Designing a nanobody against the ATP synthase epsilon chain

The target is the ATP synthase epsilon chain from Thermodesulfobacteriota: MPVELTIHQPSEIFLNDAAVKVKAESPAGCFTLLPRHIDMATALVPGILSYETPEGREVFVALIGGILVKQGNSVTVATQMAVEGPLGDLKNAVDVMIREEDDRDRKTRAAVARLEADFVRRFMEFRKNA

The starting nanobody, numbered sequentially rather than by an antibody scheme: QVQLVETGGGLVQAGGSLRLSCAASGNISSDSRLGWYRQAPGKQRELVAAITSNGYTNYADSVQGRFTISRDNAKNAVYLQMNSLTPEDTAVYFCNARVYPDDGTGAGNNYWGQGTQVTVSS

Predicted structure:
């Protein structure tokens, strides 16, 4: 059964979709997340997240990093910036997003910190209730 | 270009039912995910239910067992049957379509309706 993948930006849902496979990169390296994978939480480094839909389409999203949490059939990613597009177009997108984020960093820090705190709190509640 | 039009919202007493409908204009053919989101004042828009072109459904925990999503591909329509409504279900409900290009090379396109108000009174 597919997982529900949600990618959040600070003020909105960037993407919500069904996925049979999610690939991303943590500080420890690239990993693949399948629906039957055990629950987990990890940081993501800046890079490309990809997933396969139940219809067999592969989708690519450039992320400026963030946090990924799998909890049951739900995979949630929190990131400051994300861009979806063909893989070839995304090669430089991460570098561009990093430069733009540095320029805006002070204005958005409070909003992002509140969103990240909400994810950490839910993660800590998960660990207590597991 | 795809346009989405929601109908079926309104005022209903707690414990009651409503059925939302969303009709899409344009081609949302075989490679799409249709869904309903809702947004209460001061809150972020949240997923309520979604359905893929091959019939896989997903529901928010808060509506599981009370709401049913369905789609009619021939009519380009998605429906949300909402039973056992509570005041916490009060929100603007938005139809969403995520549609992939037929050529397989582009990003998915997200289309949103203007929303329909659902108000559940005690």
């Amino acid at each position: 059964m597919p997982v529900e993948l949600t990618i959040h930006q600070p003020s909105e849902i960037f993407l919500n979709d069904a996925a049979v496979k999610v690939k991303a990169e943590s500080p420890a390296g690239c990993f693949t997340l399948l629906p039957r994978h055990i629950d987990m939480a990890t940081a993501l480094v800046p890079g490309i997240l990809s997933y396969e839909t139940p219809e067999g389409r592969e989708v690519f999203v450039a992320l400026i990093g963030g946090i990924l949490v799998k909890q049951g059939n739900s995979v949630t990613v929190a990131t400051q910036m994300a861009v979806e597009g063909p893989l070839g177009d995304l090669k430089n997108a991460v570098d561009v997003m990093i430069r733009e984020e540095d320029d805006r960093d002070r204005k958005t820090r409070a909003a992002v910190a509140r969103l990240e705190a909400d994810f950490v709190r839910r993660f800590m509640e998960f660990r207590k209730n597991a | 270009q795809v346009q989405l039009v929601e109908t079926g919202g309104g005022l209903v007493q707690a414990g009651g039912s409503l059925r939302l409908s969303c009709a899409a204009s344009g081609n949302i053919s075989s490679d799409s995910r249709l869904g309903w989101y809702r947004q209460a004042p001061g809150k972020q828009r949240e997923l309520v239910a979604a359905i893929t072109s091959n019939g896989y459904t997903n529901y928010a925990d808060s509506v599981q067992g009370r709401f049913t999503i369905s789609r009619d591909n021939a009519k380009n329509a998605v429906y949300l049957q909402m039973n056992s409504l509570t005041p916490e279900d009060t929100a603007v409900y938005f139809c969403n379509a995520r549609v992939y290009p037929d050529d397989g090379t582009g990003a998915g396109n997200n289309y949103w309706g203007q929303g329909t108000q659902v108000t559940v009174s005690s």

All structures and changes in binding here are computed predictions, not experimental observations.

1. With S53A in CDR2, the binder is predicted to outbind the starting design. Serine hydrogen-bonds to target E55 through both backbone and side chain; alanine keeps the backbone bond and packs against the glutamate. Binder D31 also comes to pack on E55, with their negative charges no longer close, while binder Y100 loses contact with target T53. Nonpolar contact with the glutamate's carbon stem may be worth more than a hydrogen bond that water could also supply. This mutant becomes the working design.

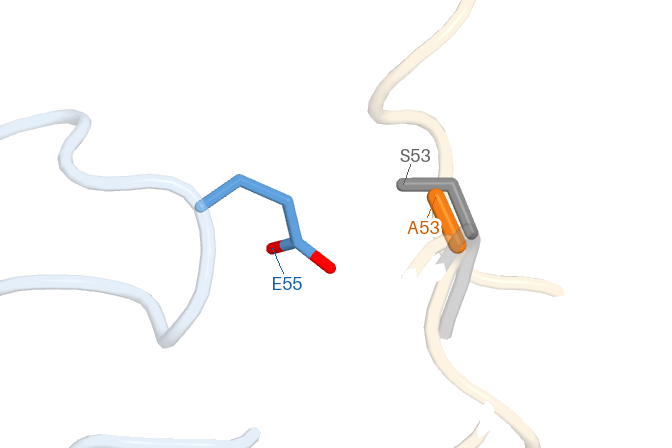
S53A beside target E55, with the old side chain in gray, the new one in orange and target residues in blue. Each close-up shows one of several predicted models, with close polar atoms joined by dashes; some don't hold up in repeat predictions, and the text doesn't count them.

2. With T52K, also in CDR2, predicted binding deteriorates sharply from the working design. Threonine only grazes target A18, P54 and E55, and the lysine mutant yields no reliable bound structure. A positive charge near E55 looks attractive, but there may be no room for so long a side chain. T52 stays.

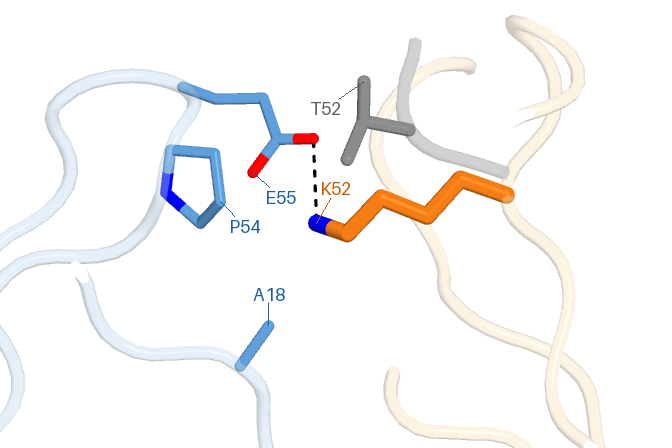
T52K with target A18, P54 and E55.

3. The computed effect of G104F, in CDR3, is strongly unfavorable. Glycine makes only marginal contact with target R57, and with phenylalanine the binder cannot be placed with confidence. The ring may crowd the interface, or the loop may need a backbone shape that glycine adopts most easily. The substitution is dropped.

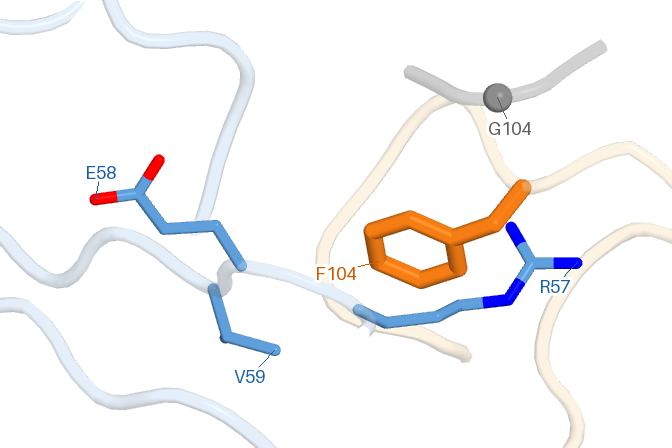
G104F laid onto the earlier design's pose, with target R57, E58 and V59.

4. For T52L, the prediction is much weaker binding than the working design. The light contact with target A18, P54 and E55 again gives way to an uncertain binding mode. A charged and a nonpolar replacement now share this outcome, which suggests that threonine's compact shape or its hydroxyl matters. T52 is kept.

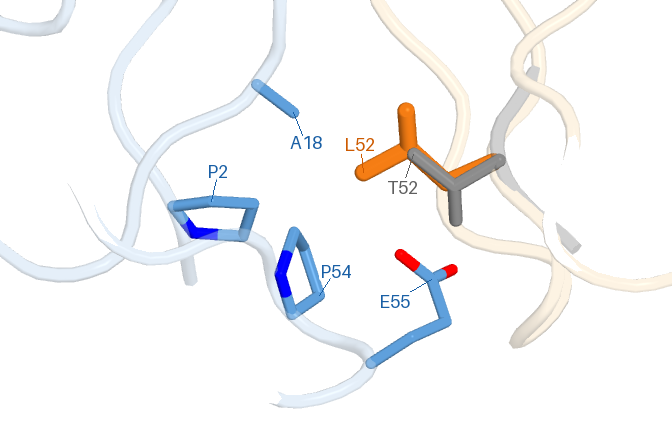
T52L laid onto the earlier design's pose, with target P2, A18, P54 and E55.

5. Combining R33A in CDR1 with N58G in CDR2 gives a large predicted loss. Binder R33 forms a salt bridge with target E4, hydrogen-bonds to target N16 and packs on target D17, while binder N58 hydrogen-bonds to and packs on E4. The mutant has no dependable pose. Removing two partners of E4 is a plausible cause, though their shares cannot be separated. Both original residues stay.

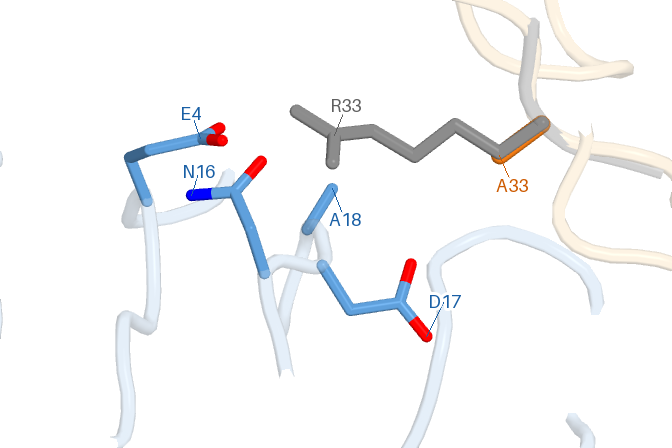
R33A laid onto the earlier design's pose, with target E4, N16, D17 and A18.

6. With A53L in CDR2 and G108A in CDR3, modelled affinity improves. Leucine, like alanine, packs on target E55 and keeps the backbone hydrogen bond to it; A108 preserves glycine's backbone bond to target E84. Elsewhere, binder R33 gains a salt bridge with target D17 and binder T52 a hydrogen bond to E55, although binder D31 again brings its charge near E55 and framework Y37 loses target N16. Fuller packing or a stiffer CDR3 could contribute, but neither substitution can be credited alone. Both enter the working design.

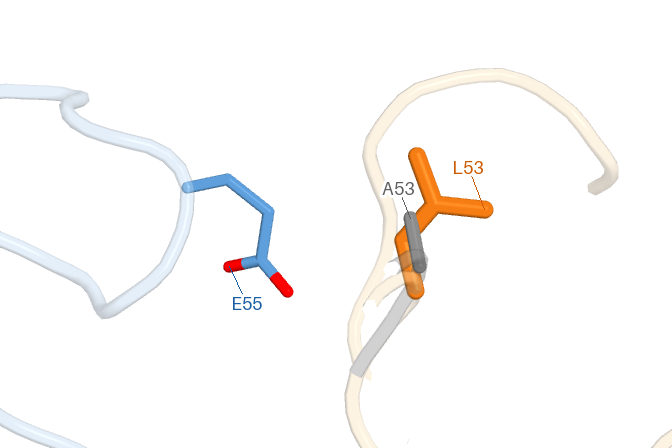
A53L beside target E55.

7. With Y100F and G104L in CDR3, the binder is expected to fall far short of the working design. Y100 hydrogen-bonds to target D17 and packs on target T53, R57 and V59, whereas G104 just brushes R57. No trustworthy complex emerges for the mutant. Phenylalanine lacks the hydroxyl for bonding to D17, but bulk at 104 was already costly in mutant 3, so the hydroxyl's value remains open. Neither is adopted.

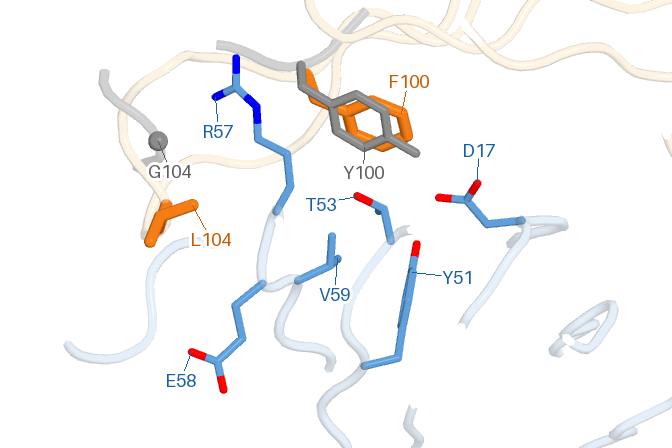
Y100F and G104L laid onto the earlier design's pose, with target D17, Y51, T53, R57, E58 and V59.

8. With N54K in CDR2, predicted binding holds steady. Like asparagine, lysine hydrogen-bonds to the backbone of target P54, and both packs on target E55 and bonds to it through its own backbone. It adds packing on P54 but no salt bridge. Framework Q44 gains a hydrogen bond to the backbone of target S11, while binder N58 loses its bond to target E4. These changes may roughly cancel, and the working design keeps N54.

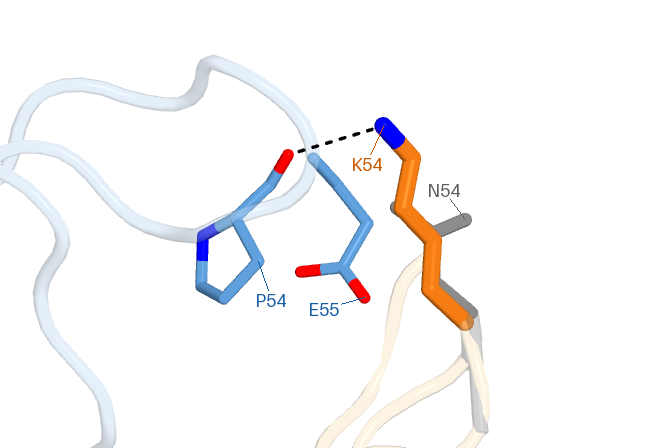
N54K with target P54 and E55.

9. The modelled effect of L53S, which restores the starting residue in CDR2, is highly unfavorable. The backbone hydrogen bond to target E55 persists, but leucine's packing is exchanged for a side-chain hydrogen bond. Binder D31 stops packing on target R57, and binder Y37 regains a bond to target N16. Together with mutant 1, this suggests that position 53 serves better as a nonpolar contact than as a hydrogen-bond donor. L53 stays.

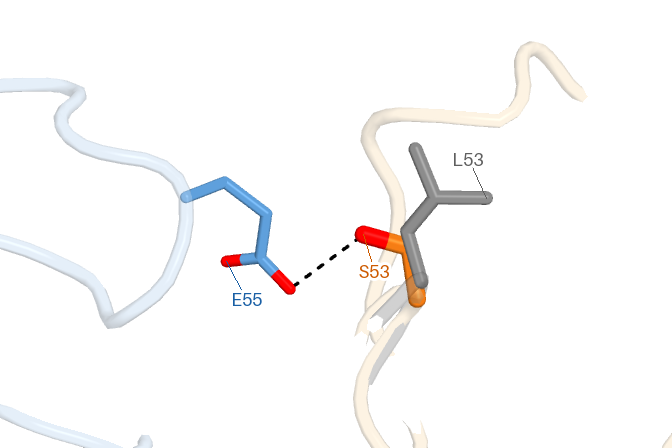
L53S beside target E55.

10. For D31A in CDR1, the prediction is a severe drop in binding. Aspartate forms a salt bridge with target R57 and packs on both R57 and target E55, though it shares E55's negative charge. With alanine, the binding mode is unresolved. The salt bridge and packing apparently outweigh the repulsion, so D31 is retained.

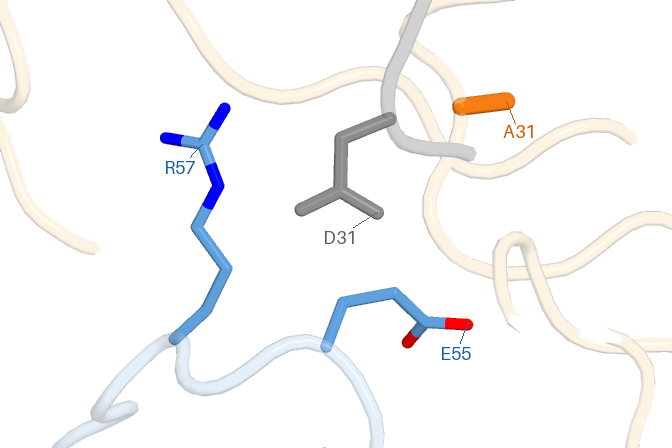
D31A laid onto the earlier design's pose, with target E55 and R57.

11. N109Y, in CDR3, gives a predicted gain over the working design. Asparagine has no stable target contact, and tyrosine only skims target P86, so direct contact explains little. Nearby, binder T105 now packs on P86 and forms a backbone-to-backbone hydrogen bond with target L87, while binder A107 and A108 lose their contacts with target E84. Framework Q44 also bonds to the backbone of target S11. Tyrosine may act by favoring a different loop arrangement, and it joins the working design.

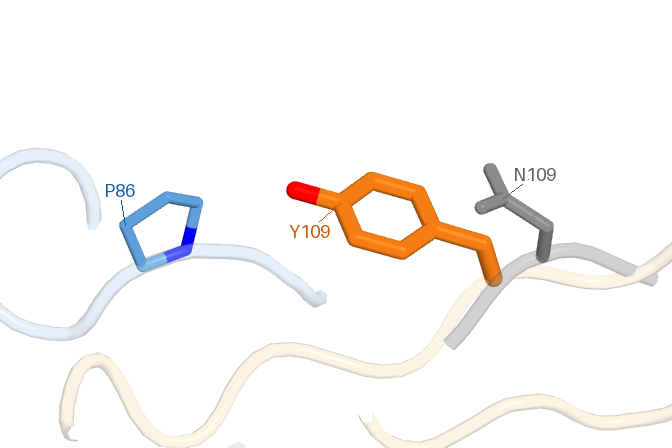
N109Y near target P86.

12. With R33F in CDR1, computed affinity worsens greatly. Arginine forms salt bridges with target E4 and D17, packs on D17 and hydrogen-bonds to the backbone of target N16. The phenylalanine mutant finds no credible placement. Its ring offers bulk without charge or hydrogen-bond donors, a likely mismatch for this acidic patch. This single substitution shows R33's importance more directly than mutant 5, and arginine stays.

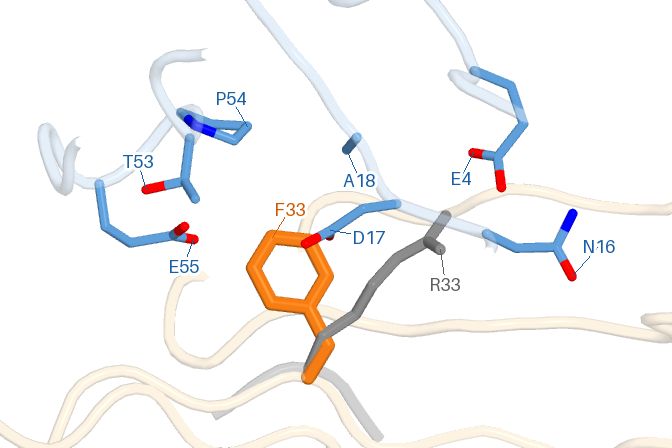
R33F laid onto the earlier design's pose, with target E4, N16, D17, A18, T53, P54 and E55.

13. With D102K and Y109H in CDR3, the binder is predicted to underperform the working design. D102 packs on target R57, which lysine scarcely reaches, and histidine loses tyrosine's faint contact with target P86. Binder T105 gives up target P86 and L87, binder D31 stops packing on R57, and binder A107 returns to target E84. A positive charge beside R57 could hurt, as could undoing the arrangement that came with Y109; this mutant cannot distinguish them. Both are discarded.

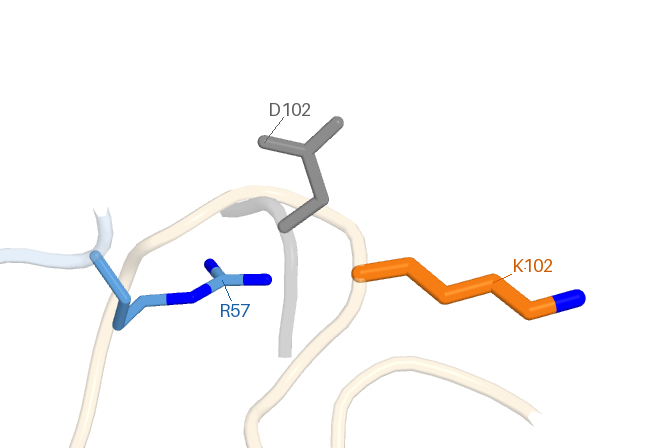
D102K beside target R57.

14. With Y56W in CDR2 and G106H in CDR3, modelled binding declines. Tyrosine packs on target P2 and P54, tryptophan on target M1 and P2. G106 forms a backbone-to-backbone hydrogen bond with target F60, whereas histidine merely packs on it. Binder T105 again loses target P86 and L87, although binder R33 and Y37 gain packing on target A18 and N16, respectively. The lost backbone bonds may explain the decline, but neither substitution is isolated. The working design is unchanged.

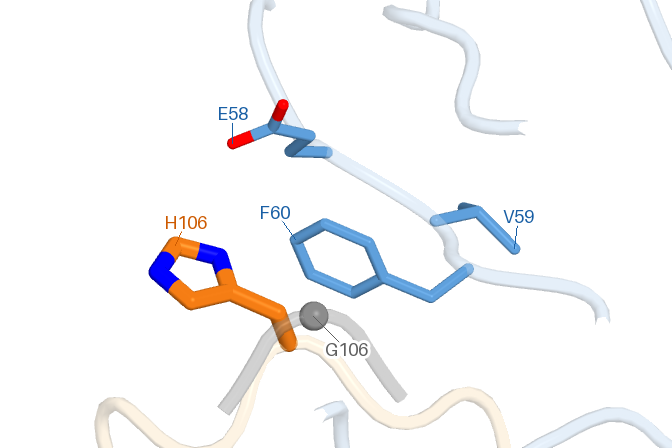
G106H with target E58, V59 and F60.

15. The computed effect of N54K in CDR2 together with D102G in CDR3 is favorable. Lysine again preserves asparagine's contacts with target P54 and E55 and adds packing on P54. Glycine retains only a trace of aspartate's contact with target R57, and binder R33 gains packing on target A18. These contacts do not clearly explain the gain. N54K was neutral in an earlier background, so glycine's flexibility or the altered charge may help, but D102G is never tested alone. Both are carried forward.

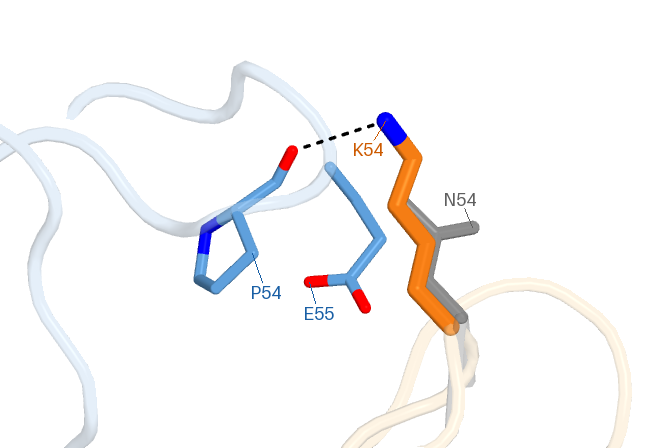
N54K with target P54 and E55.

16. For T105S in CDR3, the prediction is parity with the working design. Serine, like threonine, packs on target P86 and makes the backbone-to-backbone hydrogen bond with target L87. Threonine's extra methyl group therefore seems dispensable, as expected if the contact relies mostly on the main chain. T105 is kept.

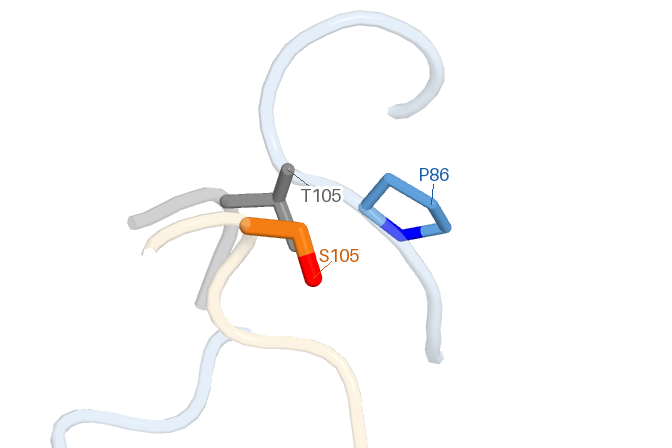
T105S beside target P86.

The best design overall is mutant 15, which carries S53L, N54K, D102G, G108A and N109Y. It has a confidently modelled interface and is predicted to bind far better than the starting nanobody.

Its sequence is: QVQLVETGGGLVQAGGSLRLSCAASGNISSDSRLGWYRQAPGKQRELVAAITLKGYTNYADSVQGRFTISRDNAKNAVYLQMNSLTPEDTAVYFCNARVYPGDGTGAAYNYWGQGTQVTVSS

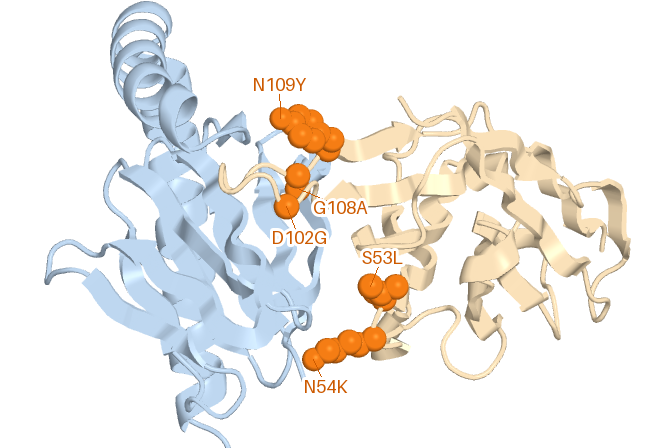
The final complex, with the target in pale blue, the binder in pale orange and the side chains that differ from the start as orange spheres.

For this target, the predictions favor matched charges: arginine at binder position 33 against target E4 and D17, and aspartate at 31 against target R57. Binder R98 also bridges target D17 and E84, and binder Y100 bonds to D17 while packing on target T53, R57 and V59, although R98 is never varied and Y100 never alone. Around target P54 and E55, they favor threonine at binder position 52 and a nonpolar side chain at 53, with asparagine or lysine tolerated at 54.

In CDR3, the predictions favor a loop whose backbone meets target F60 and L87, with glycine at 104 and 106, threonine or serine at 105, and tyrosine at 109, which probably helps indirectly. They argue against larger residues at 52 and 104, serine at 53, removing the charges at 31 and 33, and changes that pull the loop from its backbone hydrogen bonds to the target.